# A nanobody against the cytotoxic translational repressor of a toxin-antitoxin stability system

A protein surface that mixes aromatic, aliphatic and charged groups poses a double problem. A binder gains by covering nonpolar atoms, but pays for each polar group that it takes from water and leaves without a partner. The target here, the cytotoxic translational repressor of a toxin-antitoxin stability system, spreads such a mixture across strands, helices and loops.

Target sequence: MTDVKYTEQAIGHLENLDPQVADRVMNKVDEATDWTEHRLERLSGYPYYKLRAGDYRAIITWDRDDNVLIVEAIGHRRNVYDRHLPP

Starting nanobody: QLQLVESGGGLVQAGGSLRLSCTASGSNGDMGWFRQGPGKEREFVAVIYAISGSTYYVDSVKGRFTISRDNAKNTLYLQMNSLKSEDTAVYYCAALDITVINIHVYWGKGTRVTVSS

Here is the predicted structure of the unmutated complex.
């Protein structure tokens, strides 16, 4: 069974969201623990996963040794994925 | 200011080993290695995550490459064993910064690895 942890940064992000949005994000993360490789989209070219929750995204690392999803950052989709190939 | 300085590249025969180093003054975040082979796009090789200490590798190097970090020396390492010609590339040390929801990458200058048959 895959566990979930939130970093202090991610907790801060959740605290800045409307409670209903925060609940939806957390529920989507919980759903991903059942089908981790099928529910998480890899960020192209980077060692991070993206999880979609409506207009929001979570950036996730997967600690395979402990079988834990670590939620690193949460934010609006407009702000999440434009850094895939720096100069 | 963040500075990333790679060393340890060179010419090696297939099956050989090299150890790359990167001095990473000023980095507290995730650190990793990327590479760019002749005529190819830069690709991810390995990362060590700052918070968990976990490592992750691209499939083509699993079991052959080991990333490690010595925080006392501010140095990132990549031990490359059982090298193949397809590993020929410029290897870049990278600091990965996940702010708010963006990934920003700080790059070193690169160190060249050539694997001959």

Numbering is sequential along each chain and follows no antibody scheme. All structures and effects come from computational prediction of the interface, and none has been confirmed by experiment. Each round mutates the current lead, initially the starting nanobody, and is compared with it.

## The three binding loops

Round 1 combines D30N in the nanobody's first binding loop, CDR1, with I51L and Y56P in the CDR2 region, and is predicted to destabilize the complex. In the lead, D30 hydrogen-bonds to target Y48, I51 rests on target T7, and Y56 grazes target R42 and P47. The variant cannot be placed reliably. Losing the carboxylate or forcing proline into the backbone could be responsible, but the effects cannot be separated.

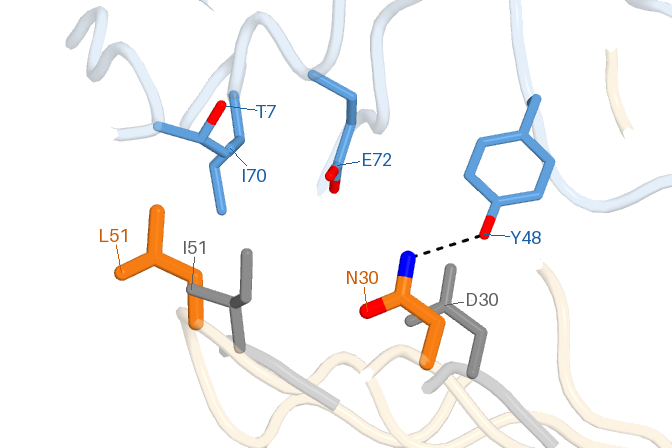
I51L and D30N near target T7, Y48, I70 and E72, with old side chains gray, new ones orange and target residues blue. Here and below, any dashes link polar atoms that lie close in one sampled model; only those that persist from model to model count as bonds in the text.

Round 2 makes G29Y in CDR1, and the modelled interaction is essentially unchanged. Neither glycine nor tyrosine holds a steady contact here, although the backbone of binder T99 gains a hydrogen bond to target Q9. The ring apparently adds little without a partner, and the lead stays as it is.

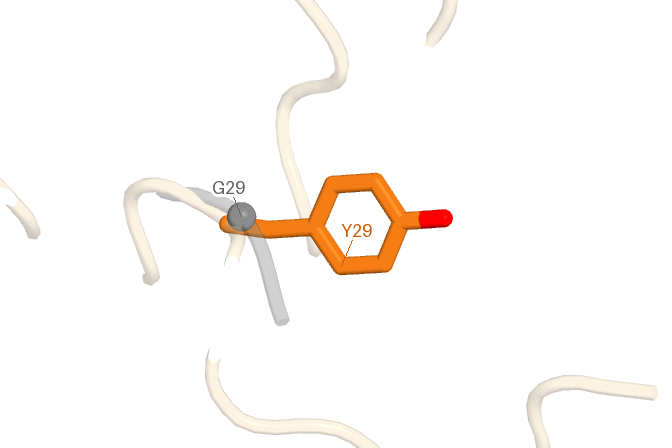
G29Y, with no target residue close enough to be drawn.

Round 3 changes all three loops with D30V, S52N and V105W, and the predicted effect is strongly negative. No dependable binding mode emerges. Valine cannot reproduce the hydrogen bond from D30 to target Y48, and tryptophan may be too large where V105 meets target Y46. Binder S52 only brushes target D63 and I70 in the lead, so it has less to lose.

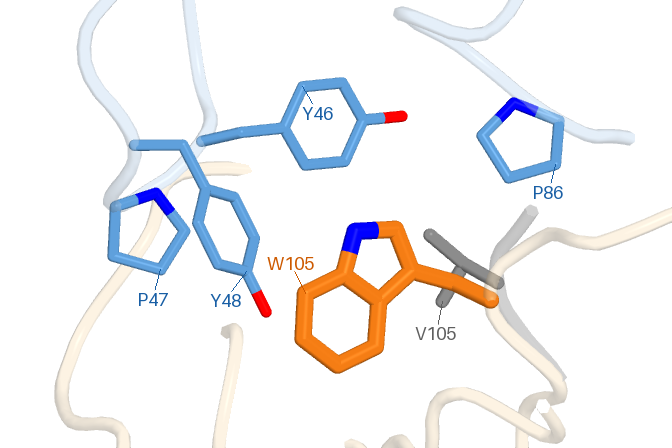
V105W laid onto the earlier design's pose, beside target Y46, P47, Y48 and P86.

Round 4 introduces T99I in CDR3, and the modelled interface improves. Neither side chain touches the target steadily, so direct contact does not explain the gain. Nearby, binder I101 now reaches target R57 and I59, and binder N102 hydrogen-bonds to the backbone of target N79. Hydrogen bonds from binder S54 to target D63 and from the binder I98 backbone to target Q9 disappear. The loop may be settling differently, and T99I is carried forward.

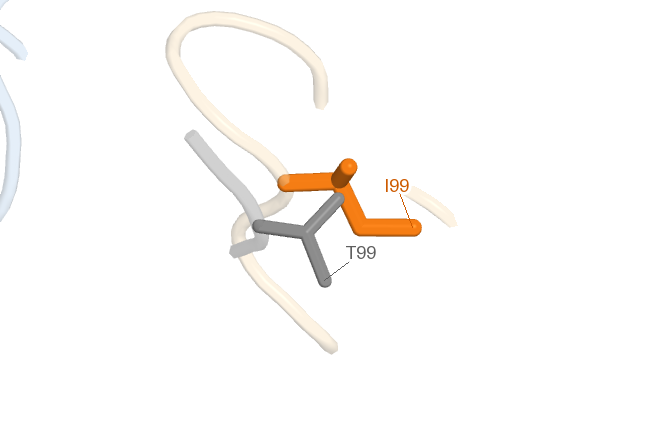
T99I, with no target residue near enough to be shown.

## The target's strands around T7 and E72

Round 5 places I51F in CDR2, and the variant is predicted to bind more tightly. Isoleucine contacts only target T7, whereas phenylalanine spans target K5, T7 and I70. A broad ring plausibly suits this strand surface, where the methylenes of lysine and the methyl of threonine extend the nonpolar patch offered by isoleucine. I51F joins the current lead.

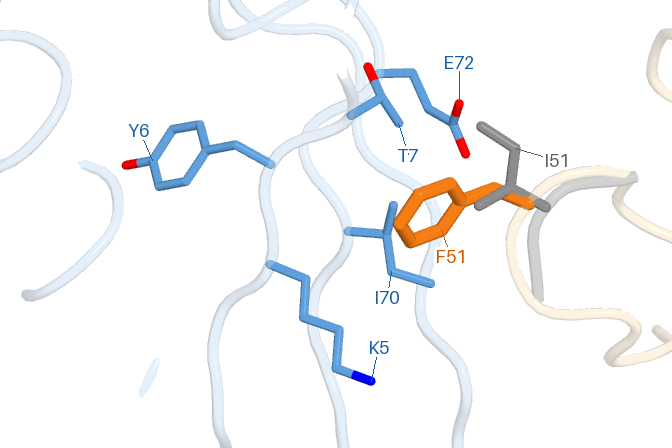
I51F with target K5, Y6, T7, I70 and E72.

Round 6 brings together N28T and G29Y in CDR1 and D97F in CDR3, and is predicted to stabilize the complex. Positions 28 and 97 have no steady target contact before or after, but Y29 now lies against target E72 and hydrogen-bonds to it, a natural pairing for a phenol and a carboxylate. Binder L96 also reaches target Y46, and the I98 backbone regains its bond to target Q9.

Since G29Y alone is neutral in round 2, the tyrosine may depend on its altered surroundings, or the benefit may come from its companions. All three mutations are kept.

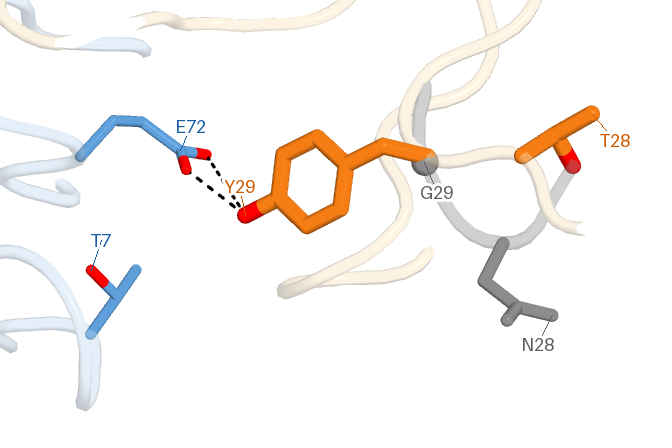
G29Y and N28T near target T7 and E72.

## CDR3 along the helices and strands

Round 7 makes V100T, with no appreciable predicted effect. Valine leans on target N79, while threonine only skims target H13, A73 and N79, and binder I101 loses touch with target R77. The position appears to tolerate a hydroxyl in place of a methyl, but the lead retains valine.

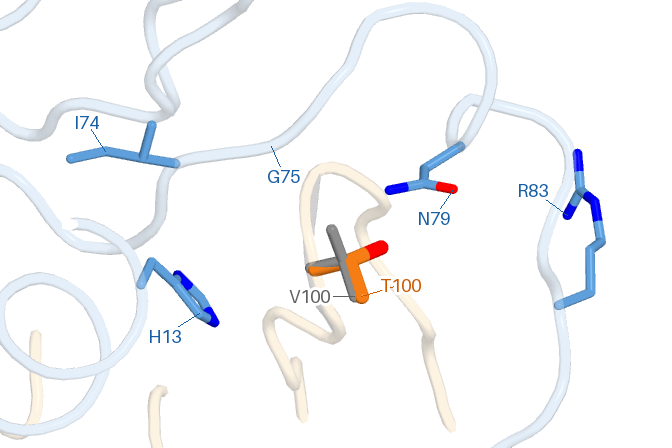
V100T among target H13, I74, G75, N79 and R83.

In round 8, H104K leaves predicted binding about where it is. Histidine lies against target R83 and L85, whereas lysine finds no lasting partner, and binder N102 loses its packing against target V80. These contacts seem to contribute little on balance. The mutation is not adopted.

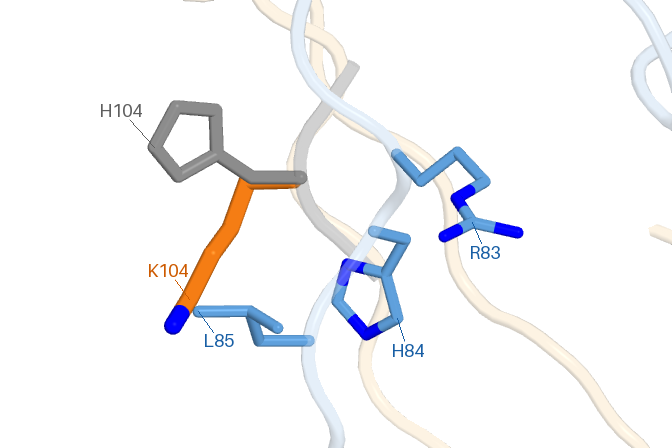
H104K beside target R83, H84 and L85.

Round 9 introduces I98T, and the modelled interaction gets weaker. Isoleucine fits against target Y48, I59 and E72. Threonine keeps the backbone hydrogen bond to target Q9 and adds a side-chain bond to it, but no longer reaches I59, and binder D30 loses its packing against Y48. A new hydrogen bond, formed in competition with water, probably fails to repay the lost nonpolar contact. Isoleucine stays.

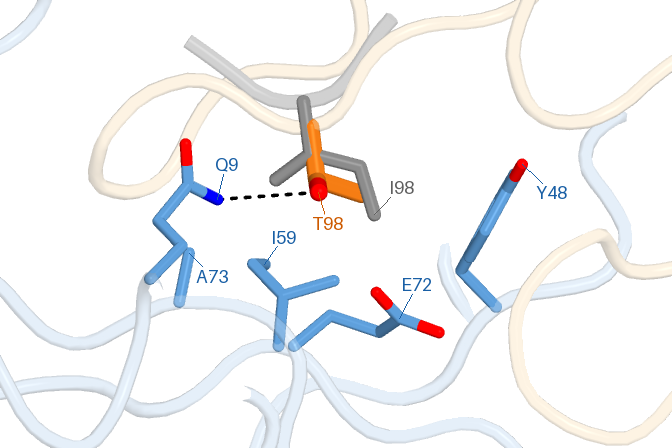
I98T with target Q9, Y48, I59, E72 and A73.

## The Y48 loop and the surface around I59

Round 10 makes D30I, and the modelled interface deteriorates sharply. Aspartate touches and hydrogen-bonds to target Y48, despite lying close to the like charge of target E72. Isoleucine would remove that repulsion, yet the variant has no reliable placement and is discarded. This isolated change suggests that the polar interaction, or the loop shape that aspartate supports, outweighs the charge penalty. It may also account for part of rounds 1 and 3.

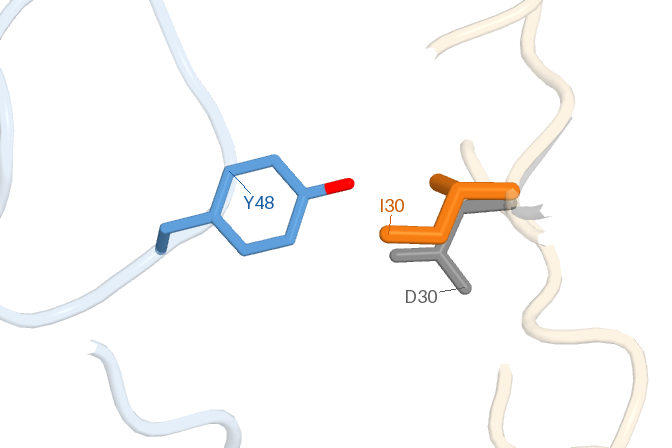
D30I laid onto the earlier design's pose, next to target Y48.

Round 11 combines F51D, I101W and N102L, and the variant is predicted to bind far more weakly. D51 gives up the ring's contacts and brings a negative charge near target E72. In the lead, I101 nestles among target R57, I59, I74, G75, R77 and N79; tryptophan, perhaps too bulky to enter, merely grazes target H76. L102 touches target R83 but cannot make asparagine's hydrogen bonds to the backbone of target N79 and V80. Any of these losses could matter, and the lead is unchanged.

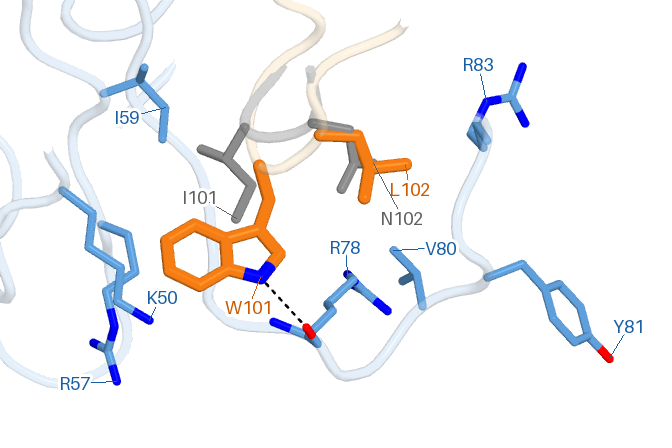
I101W and N102L with target residues including R57, I59, V80 and R83.

Round 12 applies Y29G, D30W and N102V, which are predicted to destabilize the complex greatly. The replaced side chains hydrogen-bond, respectively, to target E72, target Y48 and the target backbone at N79 and V80. Removing polar anchors from both CDR1 and CDR3 is a likely cause, although the variant's position is too uncertain to reveal new contacts. None is retained.

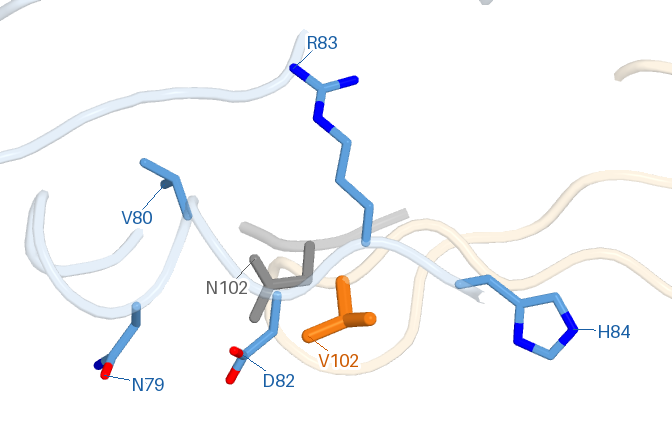
N102V near target N79, V80, D82, R83 and H84.

For round 13, with D30L, I98H and I101N, the predicted effect is again strongly negative, and no trustworthy arrangement appears. A hydrocarbon replaces the polar partner of target Y48, while polar groups replace the isoleucines that cover target I59. Losing D30 might suffice, given round 10, so the CDR3 mutations cannot be judged separately. The lead stands.

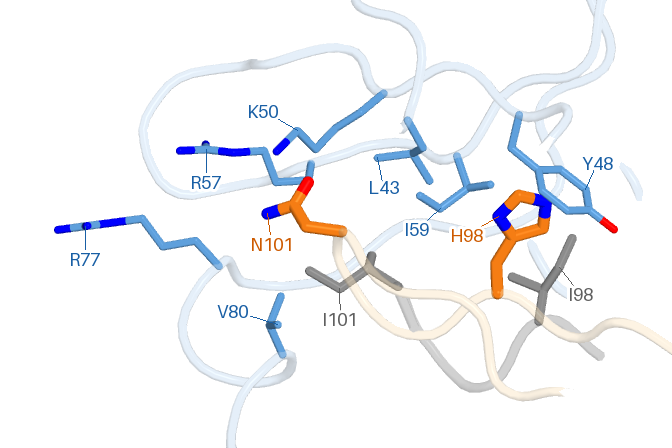
I101N and I98H laid onto the earlier design's pose, with target residues including Y48, R57, I59 and R77.

Round 14 introduces Y29H, I101R and V105P, and the modelled interaction gets much weaker. H29 scarcely reaches target E72, while P105 still meets target Y46. R101 leaves target R57 and I59 to lie along H76 and R77, hydrogen-bonding to the target backbone at R77 and N79.

Elsewhere, binder F97, I99 and V100 pick up target P86, D82 and G75, respectively, as V100 and N102 lose their packing against target N79 and V80. Arginine may be unwelcome in a hollow already flanked by arginines, though proline could also reshape the loop. The variant is set aside.

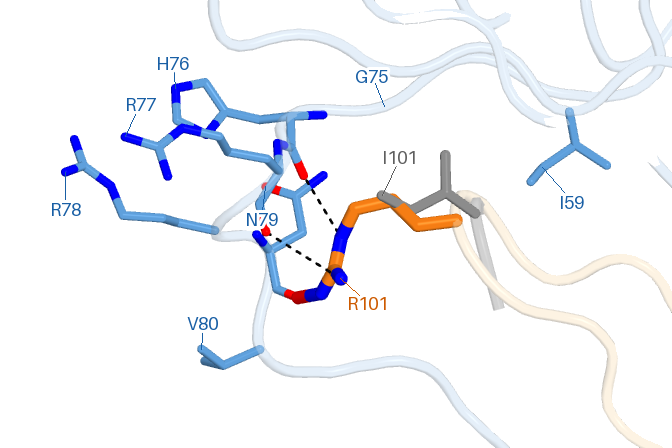
I101R with target I59 and the stretch from G75 to V80.

Round 15 combines F51Q, I101M and H104V, and the modelled interface deteriorates. Q51 keeps target T7 and I70 but loses K5, and V104 has no steady partner. Flexible M101 stays against target R57, I59, I74 and G75, exchanges R77 and N79 for A58, A73 and V80, and forms a backbone-to-backbone hydrogen bond with target Y81.

Binder S52 and W107 gain contacts with target D63 and P87. Binder V100 trades target N79 for a backbone bond to Q9, and binder N102 loses its packing against target V80. The gains do not appear to offset the losses, among which the ring at position 51 is a plausible contributor. The lead remains in place.

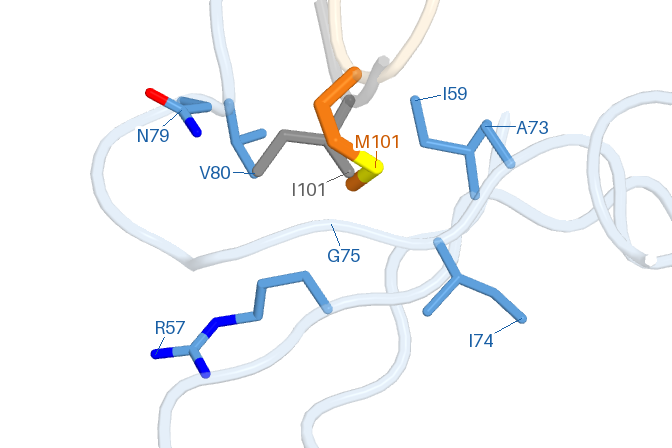
I101M among target R57, I59, A73, I74, G75, N79 and V80.

Round 16 makes I101L alone, and the predicted effect is neutral. Leucine preserves contact with target R57, I59, G75 and N79 and exchanges I74 and R77 for Y81, while binder V100 lets go of target N79. The hollow seems to accept a differently branched aliphatic side chain of the same size. The lead keeps isoleucine.

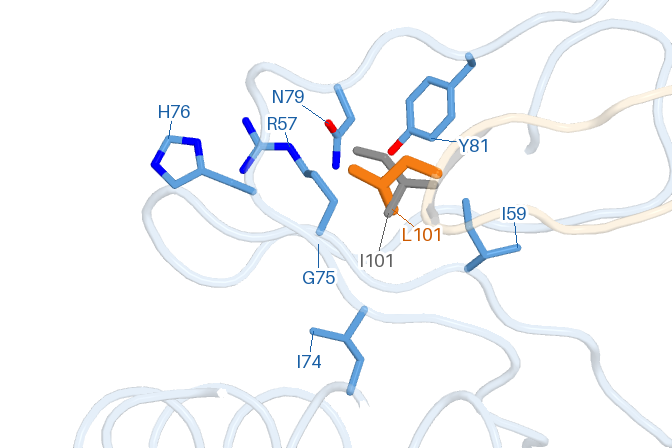
I101L with target residues including R57, I59, G75, N79 and Y81.

## The flanks at T7, D63 and Y46

Round 17 shortens side chains with F51L, S54G and V105A, and the variant is predicted to bind more weakly. L51 retains target T7 but loses K5 and I70, G54 gives up serine's contact with target D63, and A105 only brushes target Y46, where valine sits firmly, and L85. Binder L96 gains target P47, while binder I101 loses target R77. Thinner coverage of the surface is the likely cost, and the mutations are dropped.

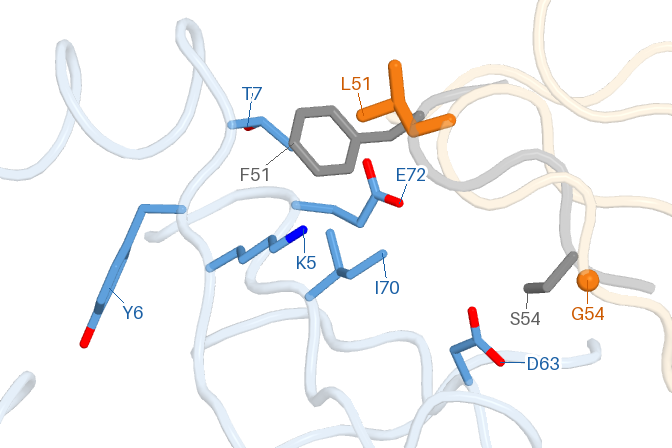
F51L and S54G near target K5, Y6, T7, D63, I70 and E72.

## The whole interface

The best design is the lead from round 6, carrying N28T, G29Y, I51F, D97F and T99I. It is predicted to bind far more tightly than the starting nanobody, and its interface is modelled with confidence.

Final nanobody: QLQLVESGGGLVQAGGSLRLSCTASGSTYDMGWFRQGPGKEREFVAVIYAFSGSTYYVDSVKGRFTISRDNAKNTLYLQMNSLKSEDTAVYYCAALFIIVINIHVYWGKGTRVTVSS

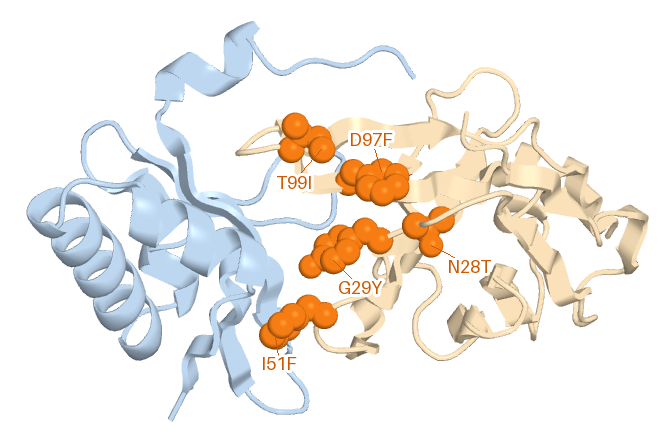
The final complex, with the target pale blue, the binder pale orange and side chains that differ from the start as orange spheres.

The predictions favor a binder that surrounds the target's Y46, P47 and Y48 loop with nonpolar and aromatic groups, here F34, F44, V47, Y49, L96, I103 and V105, while offering Y48 an aspartate at position 30. On the target's strands, they favor phenylalanine at binder position 51 across K5, T7 and I70, with isoleucine at 98 and isoleucine or leucine at 101 to cover target I59. Binder Y29 and N102 supply hydrogen bonds to target E72 and the target backbone at N79 and V80, although no round isolates the value of those bonds. Isoleucine at 99 seems to help indirectly, while positions 100 and 104 tolerate threonine and lysine, respectively.

The predictions most clearly disfavor replacing binder D30, since every variant without it loses a reliable binding mode. They also disfavor trading nonpolar contact at 98 for an extra hydrogen bond. On the less direct evidence of combined mutations, they argue against smaller or acidic residues at 51 and against very bulky, polar or charged ones at 101.